# Reading a nanobody interface with BamC

Target, outer membrane protein assembly factor BamC from Pseudomonadota: MNNSCCRSLAIASLCILLVGCYKAFPPVKSANVTHWQDGKPQATAQQLDPEQVKKLSDWLQSHRWGWHPVMATYQPSRLVWINHADDTKTSANLMKKVITVGQHQRSLSETESQELHSIIGAQEGG

Starting binder, a 114-residue nanobody: QVQLVETGGGLVQPGGSLRLSCTASGFTDGFVFMTWYRQAPGKQRELVAVIDLLGRYTNYTDSVRGRFTISRDNTKNMVYLQMNSLKPEDTAVYYCNVPPSESWGQGTQVTVSS

Predicted starting complex, target first:
Amino acid sequence: MNNSCCRSLAIASLCILLVGCYKAFPPVKSANVTHWQDGKPQATAQQLDPEQVKKLSDWLQSHRWGWHPVMATYQPSRLVWINHADDTKTSANLMKKVITVGQHQRSLSETESQELHSIIGAQEGG
Amino acid sequence: QVQLVETGGGLVQPGGSLRLSCTASGFTDGFVFMTWYRQAPGKQRELVAVIDLLGRYTNYTDSVRGRFTISRDNTKNMVYLQMNSLKPEDTAVYYCNVPPSESWGQGTQVTVSS
């Protein structure tokens, strides 16, 4: 599995075998979001404005640890389509306590969740 | 660029079955969710089914629940829609999509003769 394998967590063989801890995503160039409820989209996709894009990009760049392969089942919540600065594309699912980005997931602290939801969902009344 | 290619449509009698296939390309990191939509003449495109990355979460619109099954094969980047007990009201062009992408393929026509 990964690299010096969860440097901050330990050198224990369990960490090396079971979890990826570090993931760097390319910077975000543009993104849109759709809110889903009960397995259905609730509205058309909304483009993130440049301030939201910068905040999302900065958030991903400052939270590179704690990622691991998606291993659990999740319902669609706030689905984000991300076009990166290198023109690669990923999809993300932002939930209350977890975010998935592509094939990686990360647990979110209460503060991290509030930050991301504010970035993505600030347009709820729009 | 995201590209979506749907195949497997055709003309069937009521009660028949079809299996649709979708190949999606142009993504770097797998697809978190894949969907099937359909659009009947004169109507808006509607969600039919959704499946998550691992193939463990699925959901369906009520009119097809129990008759249609969405599945995926991540080794081939393929998504399928098995359609059983087809009815005339299932007649539509079927599209796959990686939500919330705005990229759409040509779709595949399913016609259930009455």

The site on BamC combines strand residues, including N32, T34, W36, L79, W81 and T88–S91, with loops around D38–K40, V70–P76 and G102–Q103. The nanobody starts with CDR1 spread across the strands and neighbouring loops, CDR2 mainly along target V70–P76, and CDR3 against target W36, L79 and W81.

All structures and binding effects here are predictions from computer models, not measurements. Numbering runs sequentially along each chain, without an antibody numbering scheme. Each mutant is made from the best design so far and replaces it only if predicted to bind better.

## 1. P100L

P100L against the starting design: predicted to be weaker. In CDR3, the proline rests on target T34, L79, V80 and W81. Leucine keeps these partners and also reaches target N32, V33 and A45. The wider reach brings no benefit, perhaps because leucine suits the shape of this turn less well.

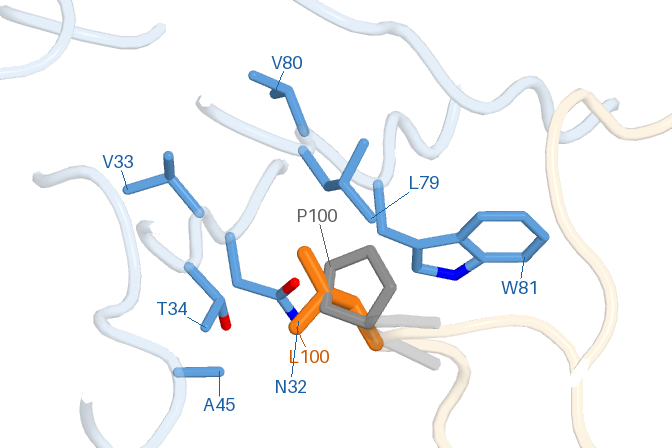
P100L beside target N32, T34, L79 and W81, with the old side chain gray, the new one orange and target residues blue. Only one of the repeated predictions is pictured each time, with dashes for its possible hydrogen bonds; the text goes by what most predictions agree on, which may be fewer bonds.

## 2. L53I

Mutant L53I is predicted to be affinity-enhancing and is carried forward. Either side chain at this CDR2 position touches target V70 and Q103. Elsewhere, binder D29 gains a backbone hydrogen bond with target Q103, while binder F33 leaves target Q75. The benefit may lie in how the neighbouring loop settles.

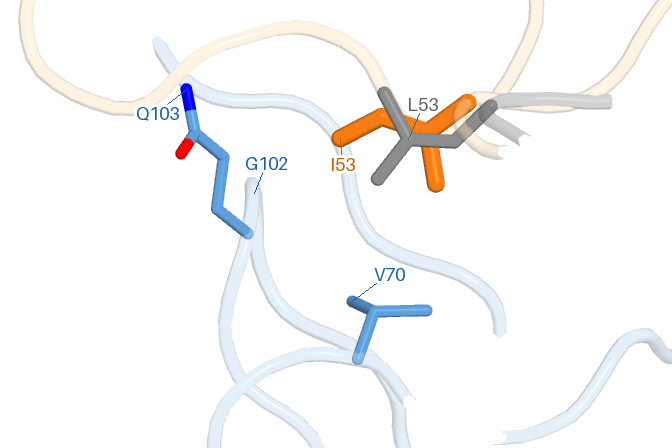
L53I near target V70, G102 and Q103.

## 3. L54F

With L54F, modelled binding drops. The ring meets the same target residues as leucine, V70, M71 and A72. Binder F33 regains target Q75, but binder V32 loses target S91, A92 and T100. Extra bulk in CDR2 may shift CDR1 off the strands.

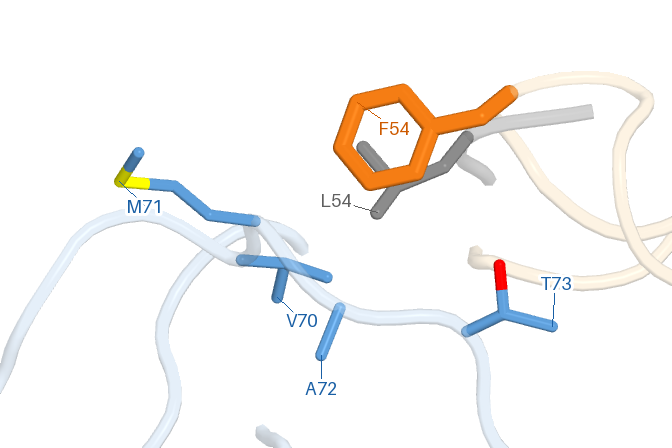
L54F alongside target V70, M71, A72 and T73.

## 4. V98T

V98T compared with the best design so far: much weaker in the prediction. This CDR3 residue touches target W81 before and after, but threonine puts a hydroxyl in place of a methyl, plausibly a poor exchange beside an indole ring. Binder N59 also loses its hydrogen bond to the backbone of target D38, while binder D52 reaches target T73.

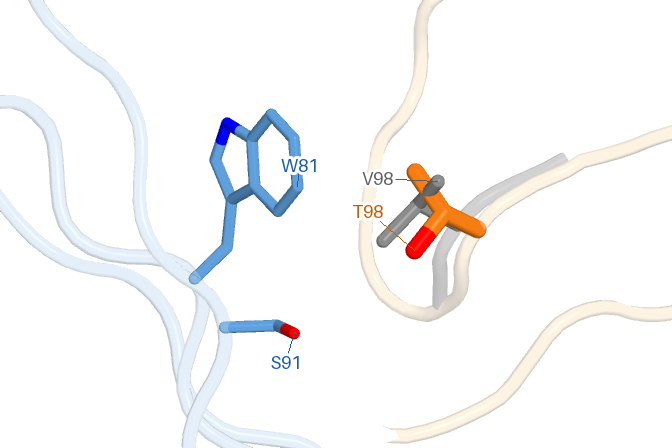
V98T with target W81 and S91.

## 5. F33S

Mutant F33S is computed to be strongly affinity-lowering. The CDR1 phenylalanine lies against target P76, L79 and N93, and with serine the model cannot place the binder reliably. A small polar side chain probably leaves this largely nonpolar patch uncovered.

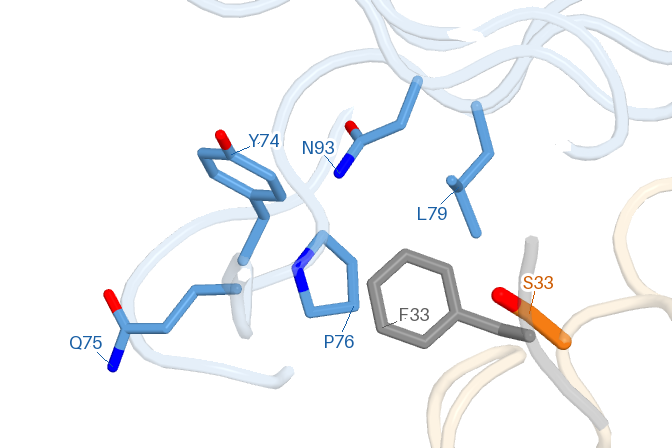
F33S among target Q75, P76, L79 and N93.

## 6. F31H + Y57N + V98H

With F31H + Y57N + V98H, predicted binding falls sharply. Beforehand, binder F31 grazes target S91 and G102, binder Y57 covers target T73, Q75 and P76, and binder V98 meets target W81. Afterwards no dependable arrangement emerges. All three CDRs become more polar at once, so the blame cannot be apportioned.

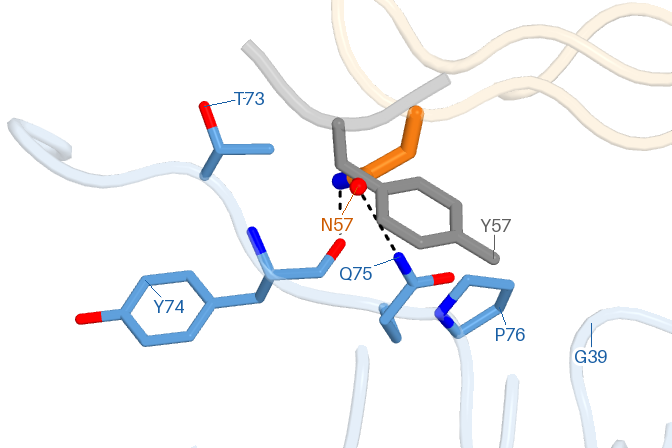
Y57N near target T73, Y74, Q75 and P76.

## 7. Y57A

Y57A versus the best design so far: computed to be far weaker. Alanine keeps no lasting hold on the target T73, Q75 and P76 surface that tyrosine covers. Binder D29 and N59 lose their hydrogen bonds to target Q103 and D38, and new ones form from binder T28, T58 and N59 to target K89, Q75 and G39. These apparently cannot make up for the missing ring.

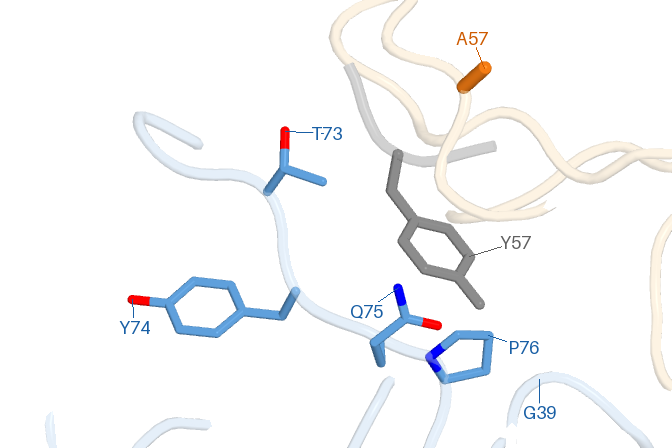
Y57A with target G39, T73, Q75 and P76.

## 8. T28D + Y57G + S101R

Mutant T28D + Y57G + S101R is expected to lower affinity greatly. Charges replace the residues touching target T88 and W81, and glycine removes the ring from target T73, Q75 and P76. The modelled complex becomes too uncertain to read. Given Y57A, losing the ring could suffice, but the charges may contribute.

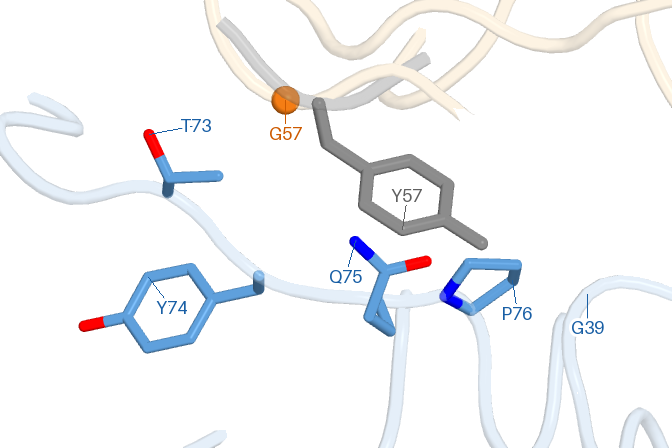
Y57G beside target T73, Y74, Q75 and P76.

## 9. V50I + L54K + S101N

With V50I + L54K + S101N, binding declines in the model. Binder V50 only brushes target G39, whereas isoleucine reaches target W36 and P76. Lysine hydrogen-bonds to the backbone of target V70 but gives up leucine's contacts with M71 and A72. Asparagine stays against target W81. The lost nonpolar contact may outweigh the gains, though no mutation is isolated.

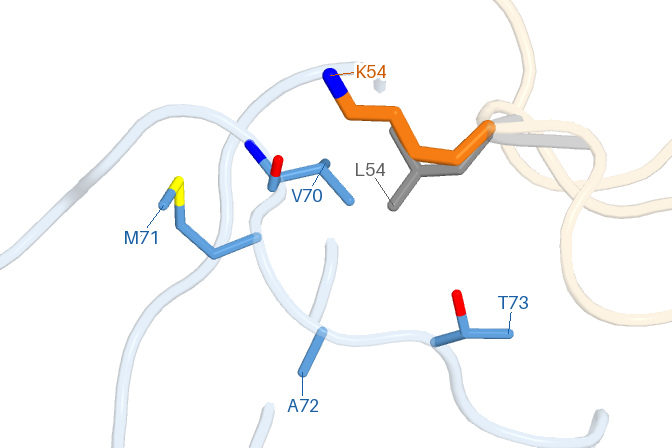
L54K near target V70, M71, A72 and T73.

## 10. T28Y + I53F + R56F

T28Y + I53F + R56F against the best design so far: predicted to be weaker. Binder Y28 leaves target T88 and just skims K89 and T90. Binder F53 keeps target Q103 but loses V70, and binder F56 remains on target T73. Binder V32 loses its backbone hydrogen bond to target S91. Together, the added rings seem to unsettle the fit.

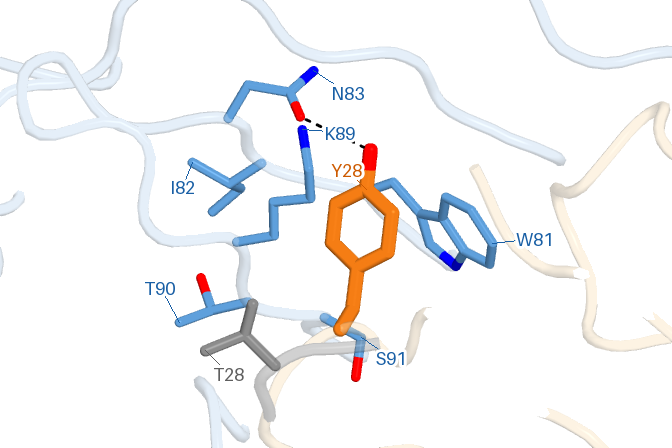
T28Y near target K89, T90 and S91, with the old binder laid onto the new pose.

## 11. F27G + R56E + N59S

Mutant F27G + R56E + N59S is modelled as strongly affinity-lowering. Glycine removes the CDR1 ring from target W81. The shorter serine loses the hydrogen bond to the backbone of target D38 and only grazes G39, while glutamate still touches target T73. A new salt bridge between binder D29 and target K23 does not rescue the combination. Either lost contact could matter.

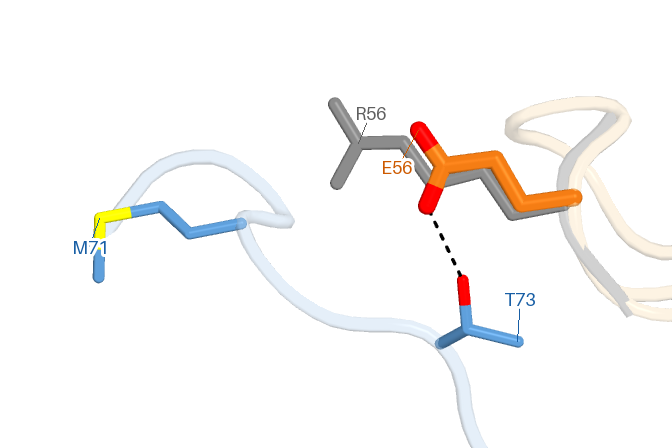
R56E beside target M71 and T73.

## 12. Y57F

With Y57F, computed binding drops. Phenylalanine covers target T73, Q75 and P76 just as tyrosine does. The hydroxyl appears to be worth keeping, but the contacts do not reveal why.

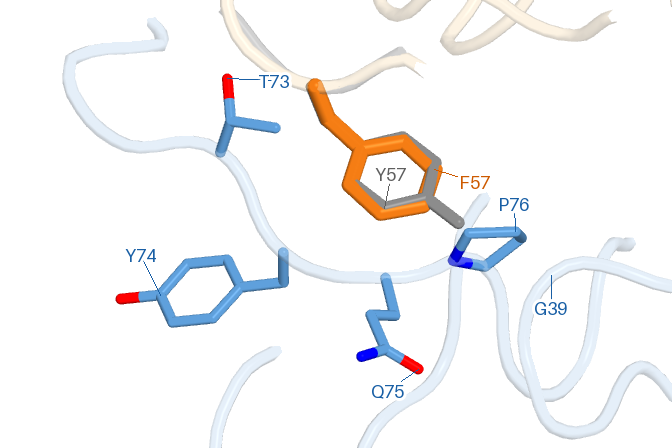
Y57F against target T73, Q75 and P76.

## 13. R56I + P100G + S101P

R56I + P100G + S101P relative to the best design so far: predicted to be stronger, and all three are kept. Binder I56 stays on target T73 and binder P101 on target W81. Glycine trades proline's contacts with target T34, L79, V80 and W81 for a backbone hydrogen bond to target N32.

Nearby, binder F31 takes up contact with target W81 as binder V98 lets go, and binder D29 loses its bond to target Q103. A flexible glycine followed by a rigid proline may reshape CDR3 usefully, but the gain belongs to the set.

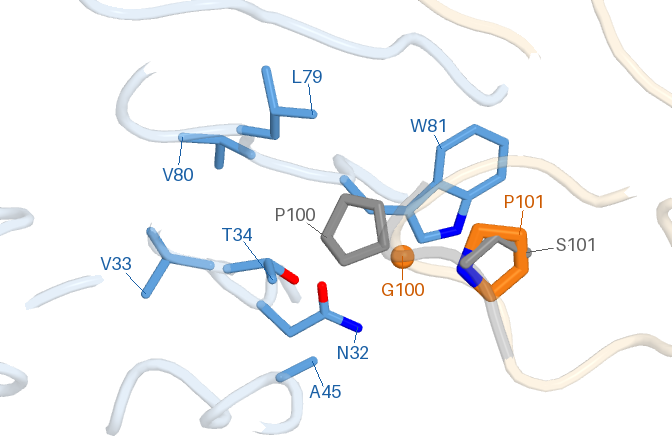
P100G + S101P with target N32, T34, L79 and W81.

## 14. T28Y

Mutant T28Y is predicted to be affinity-preserving, so threonine stays. Tyrosine rests on the same target T88, and binder V98 returns to target W81. This CDR1 position evidently has room for a ring but gains nothing from it, suggesting that T28Y need not be the culprit in mutant 10.

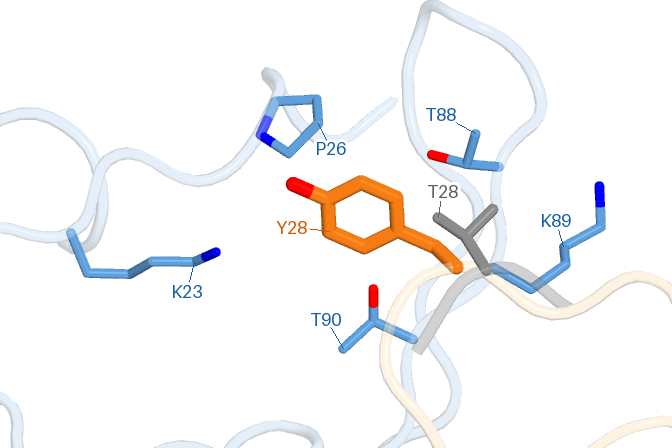
T28Y near target T88, K89 and T90.

## 15. I53G

With I53G, modelled binding rises, and glycine is carried forward. The position gives up target V70 and Q103 and retains no persistent contact. CDR1 rearranges: binder D29 and F31 meet target Q103, binder F27 replaces F31 on target W81, and binder V32 loses its hydrogen bond to target S91. As with L53I, the gain accompanies a new contact between CDR1 and target Q103, so the effect may be indirect.

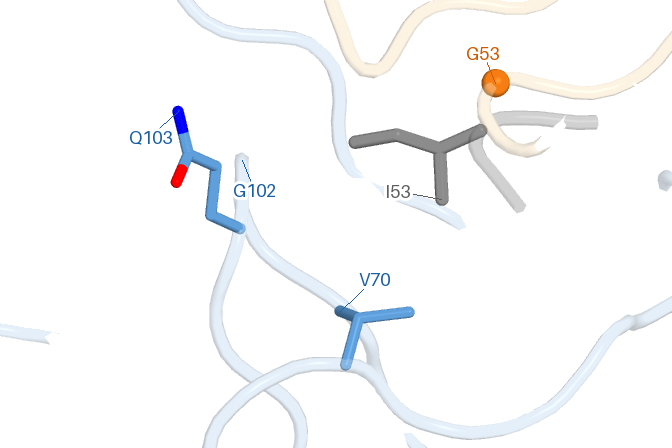
I53G beside target V70, G102 and Q103.

## 16. F33L + V50I + G100P

F33L + V50I + G100P versus the best design so far: much weaker, according to the model. The mutations remove the ring lying on target Q75, P76, L79 and N93, enlarge the residue against target W36, and replace the glycine bonded to target N32. No trustworthy binding geometry results. The lost ring recalls F33S, although all three mutations remain suspects.

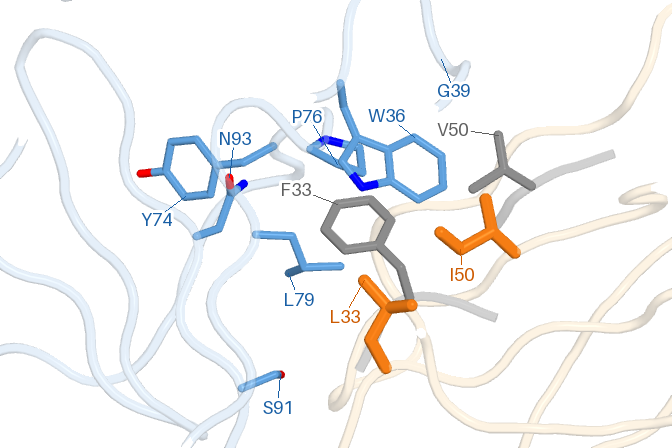
F33L + V50I with target W36, P76, L79 and N93.

## 17. Y57I

Mutant Y57I is computed to be affinity-lowering. Isoleucine touches target T73 and Q75 but loses P76 and the backbone hydrogen bond to T73. Binder D52 also loses its hydrogen bond to target T73. A branched aliphatic side chain seems a poor substitute for a flat ring against the proline.

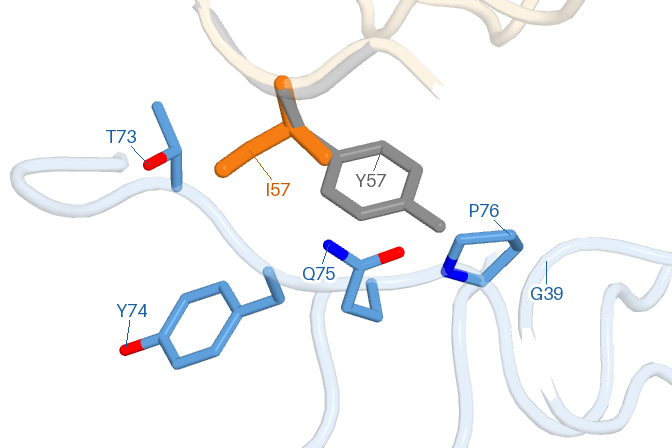
Y57I near target T73, Q75 and P76.

## 18. I56R

With I56R, predicted binding holds steady, and isoleucine stays. Both side chains touch target T73, although with arginine binder D52 and Y57 lose their hydrogen bonds to that residue. The position appears tolerant, which argues against R56I as the main source of the gain in mutant 13.

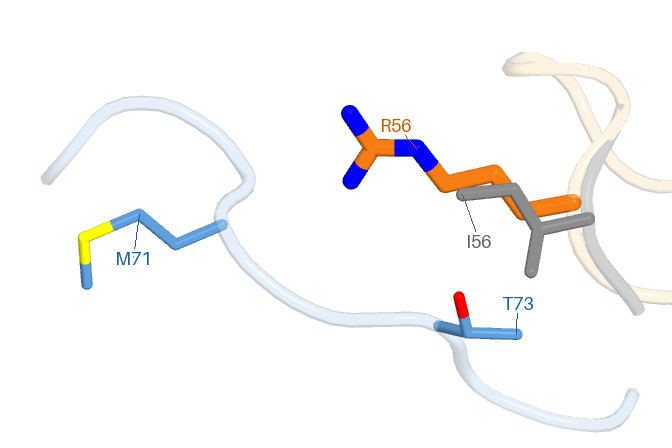
I56R alongside target M71 and T73.

## 19. P101S

P101S against the best design so far: predicted to be about equivalent, so proline stays. Serine keeps the contact with target W81, and binder E102 gains a hydrogen bond to target Q47. With I56R also neutral, P100G becomes the likeliest contributor in mutant 13, though it is never tested alone.

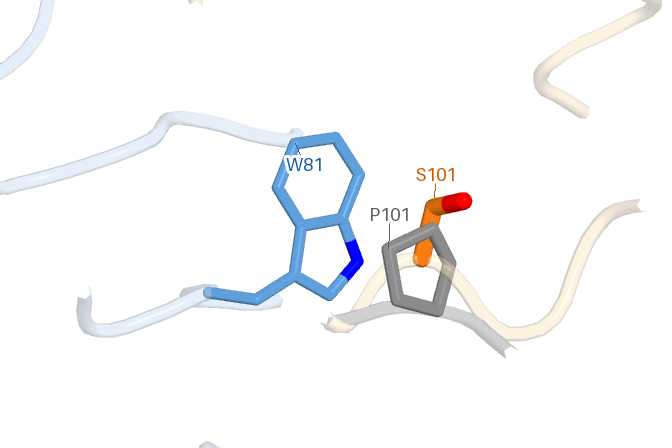
P101S beside target W81.

## The resulting design

The best design overall is mutant 15. It differs from the start by L53G + R56I + P100G + S101P and is predicted to bind far better, with a confidently modelled interface.

Final sequence: QVQLVETGGGLVQPGGSLRLSCTASGFTDGFVFMTWYRQAPGKQRELVAVIDGLGIYTNYTDSVRGRFTISRDNTKNMVYLQMNSLKPEDTAVYYCNVPGPESWGQGTQVTVSS

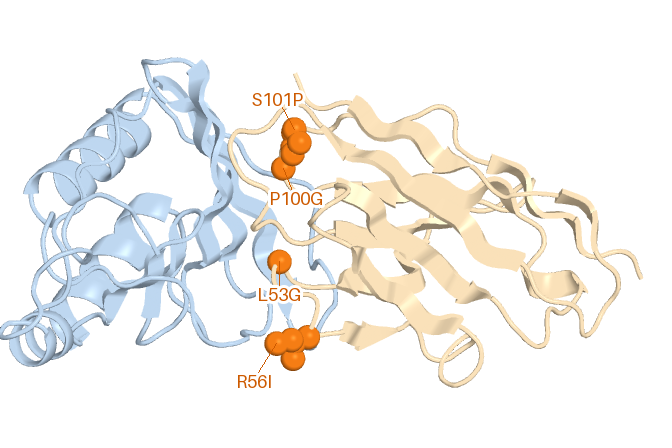
The whole final complex, with the target pale blue, the binder pale orange and the side chains that differ from the start as orange spheres.

## What BamC wants from a binder

The predictions favor aromatic side chains on either side of target P76. Binder F33 also covers target L79 and N93, while binder Y57 extends along target T73 and Q75. Small side chains are very costly at either position, and at 57 even phenylalanine and isoleucine fall short of tyrosine.

The models also favor nonpolar cover for the target's tryptophans: binder V2, F27, V98 and P101 around W81, and binder L47, V50 and P99 at W36. Among these, V98 has the clearest support, since threonine there is heavily penalized. Hydrogen bonds border this cover, from binder T28, D52, N59 and G100 to target K89, T73, D38 and N32 respectively.

In the loops, the predictions favor glycine at binder 53 and, less certainly, at 100, with leucine retained at 54. Binder positions 28, 56 and 101 tolerate some variation. The changes to avoid are removing the rings at 33 or 57, adding polarity at 98, and adding bulk at 54 or 100, since touching more of this target does not by itself improve predicted binding.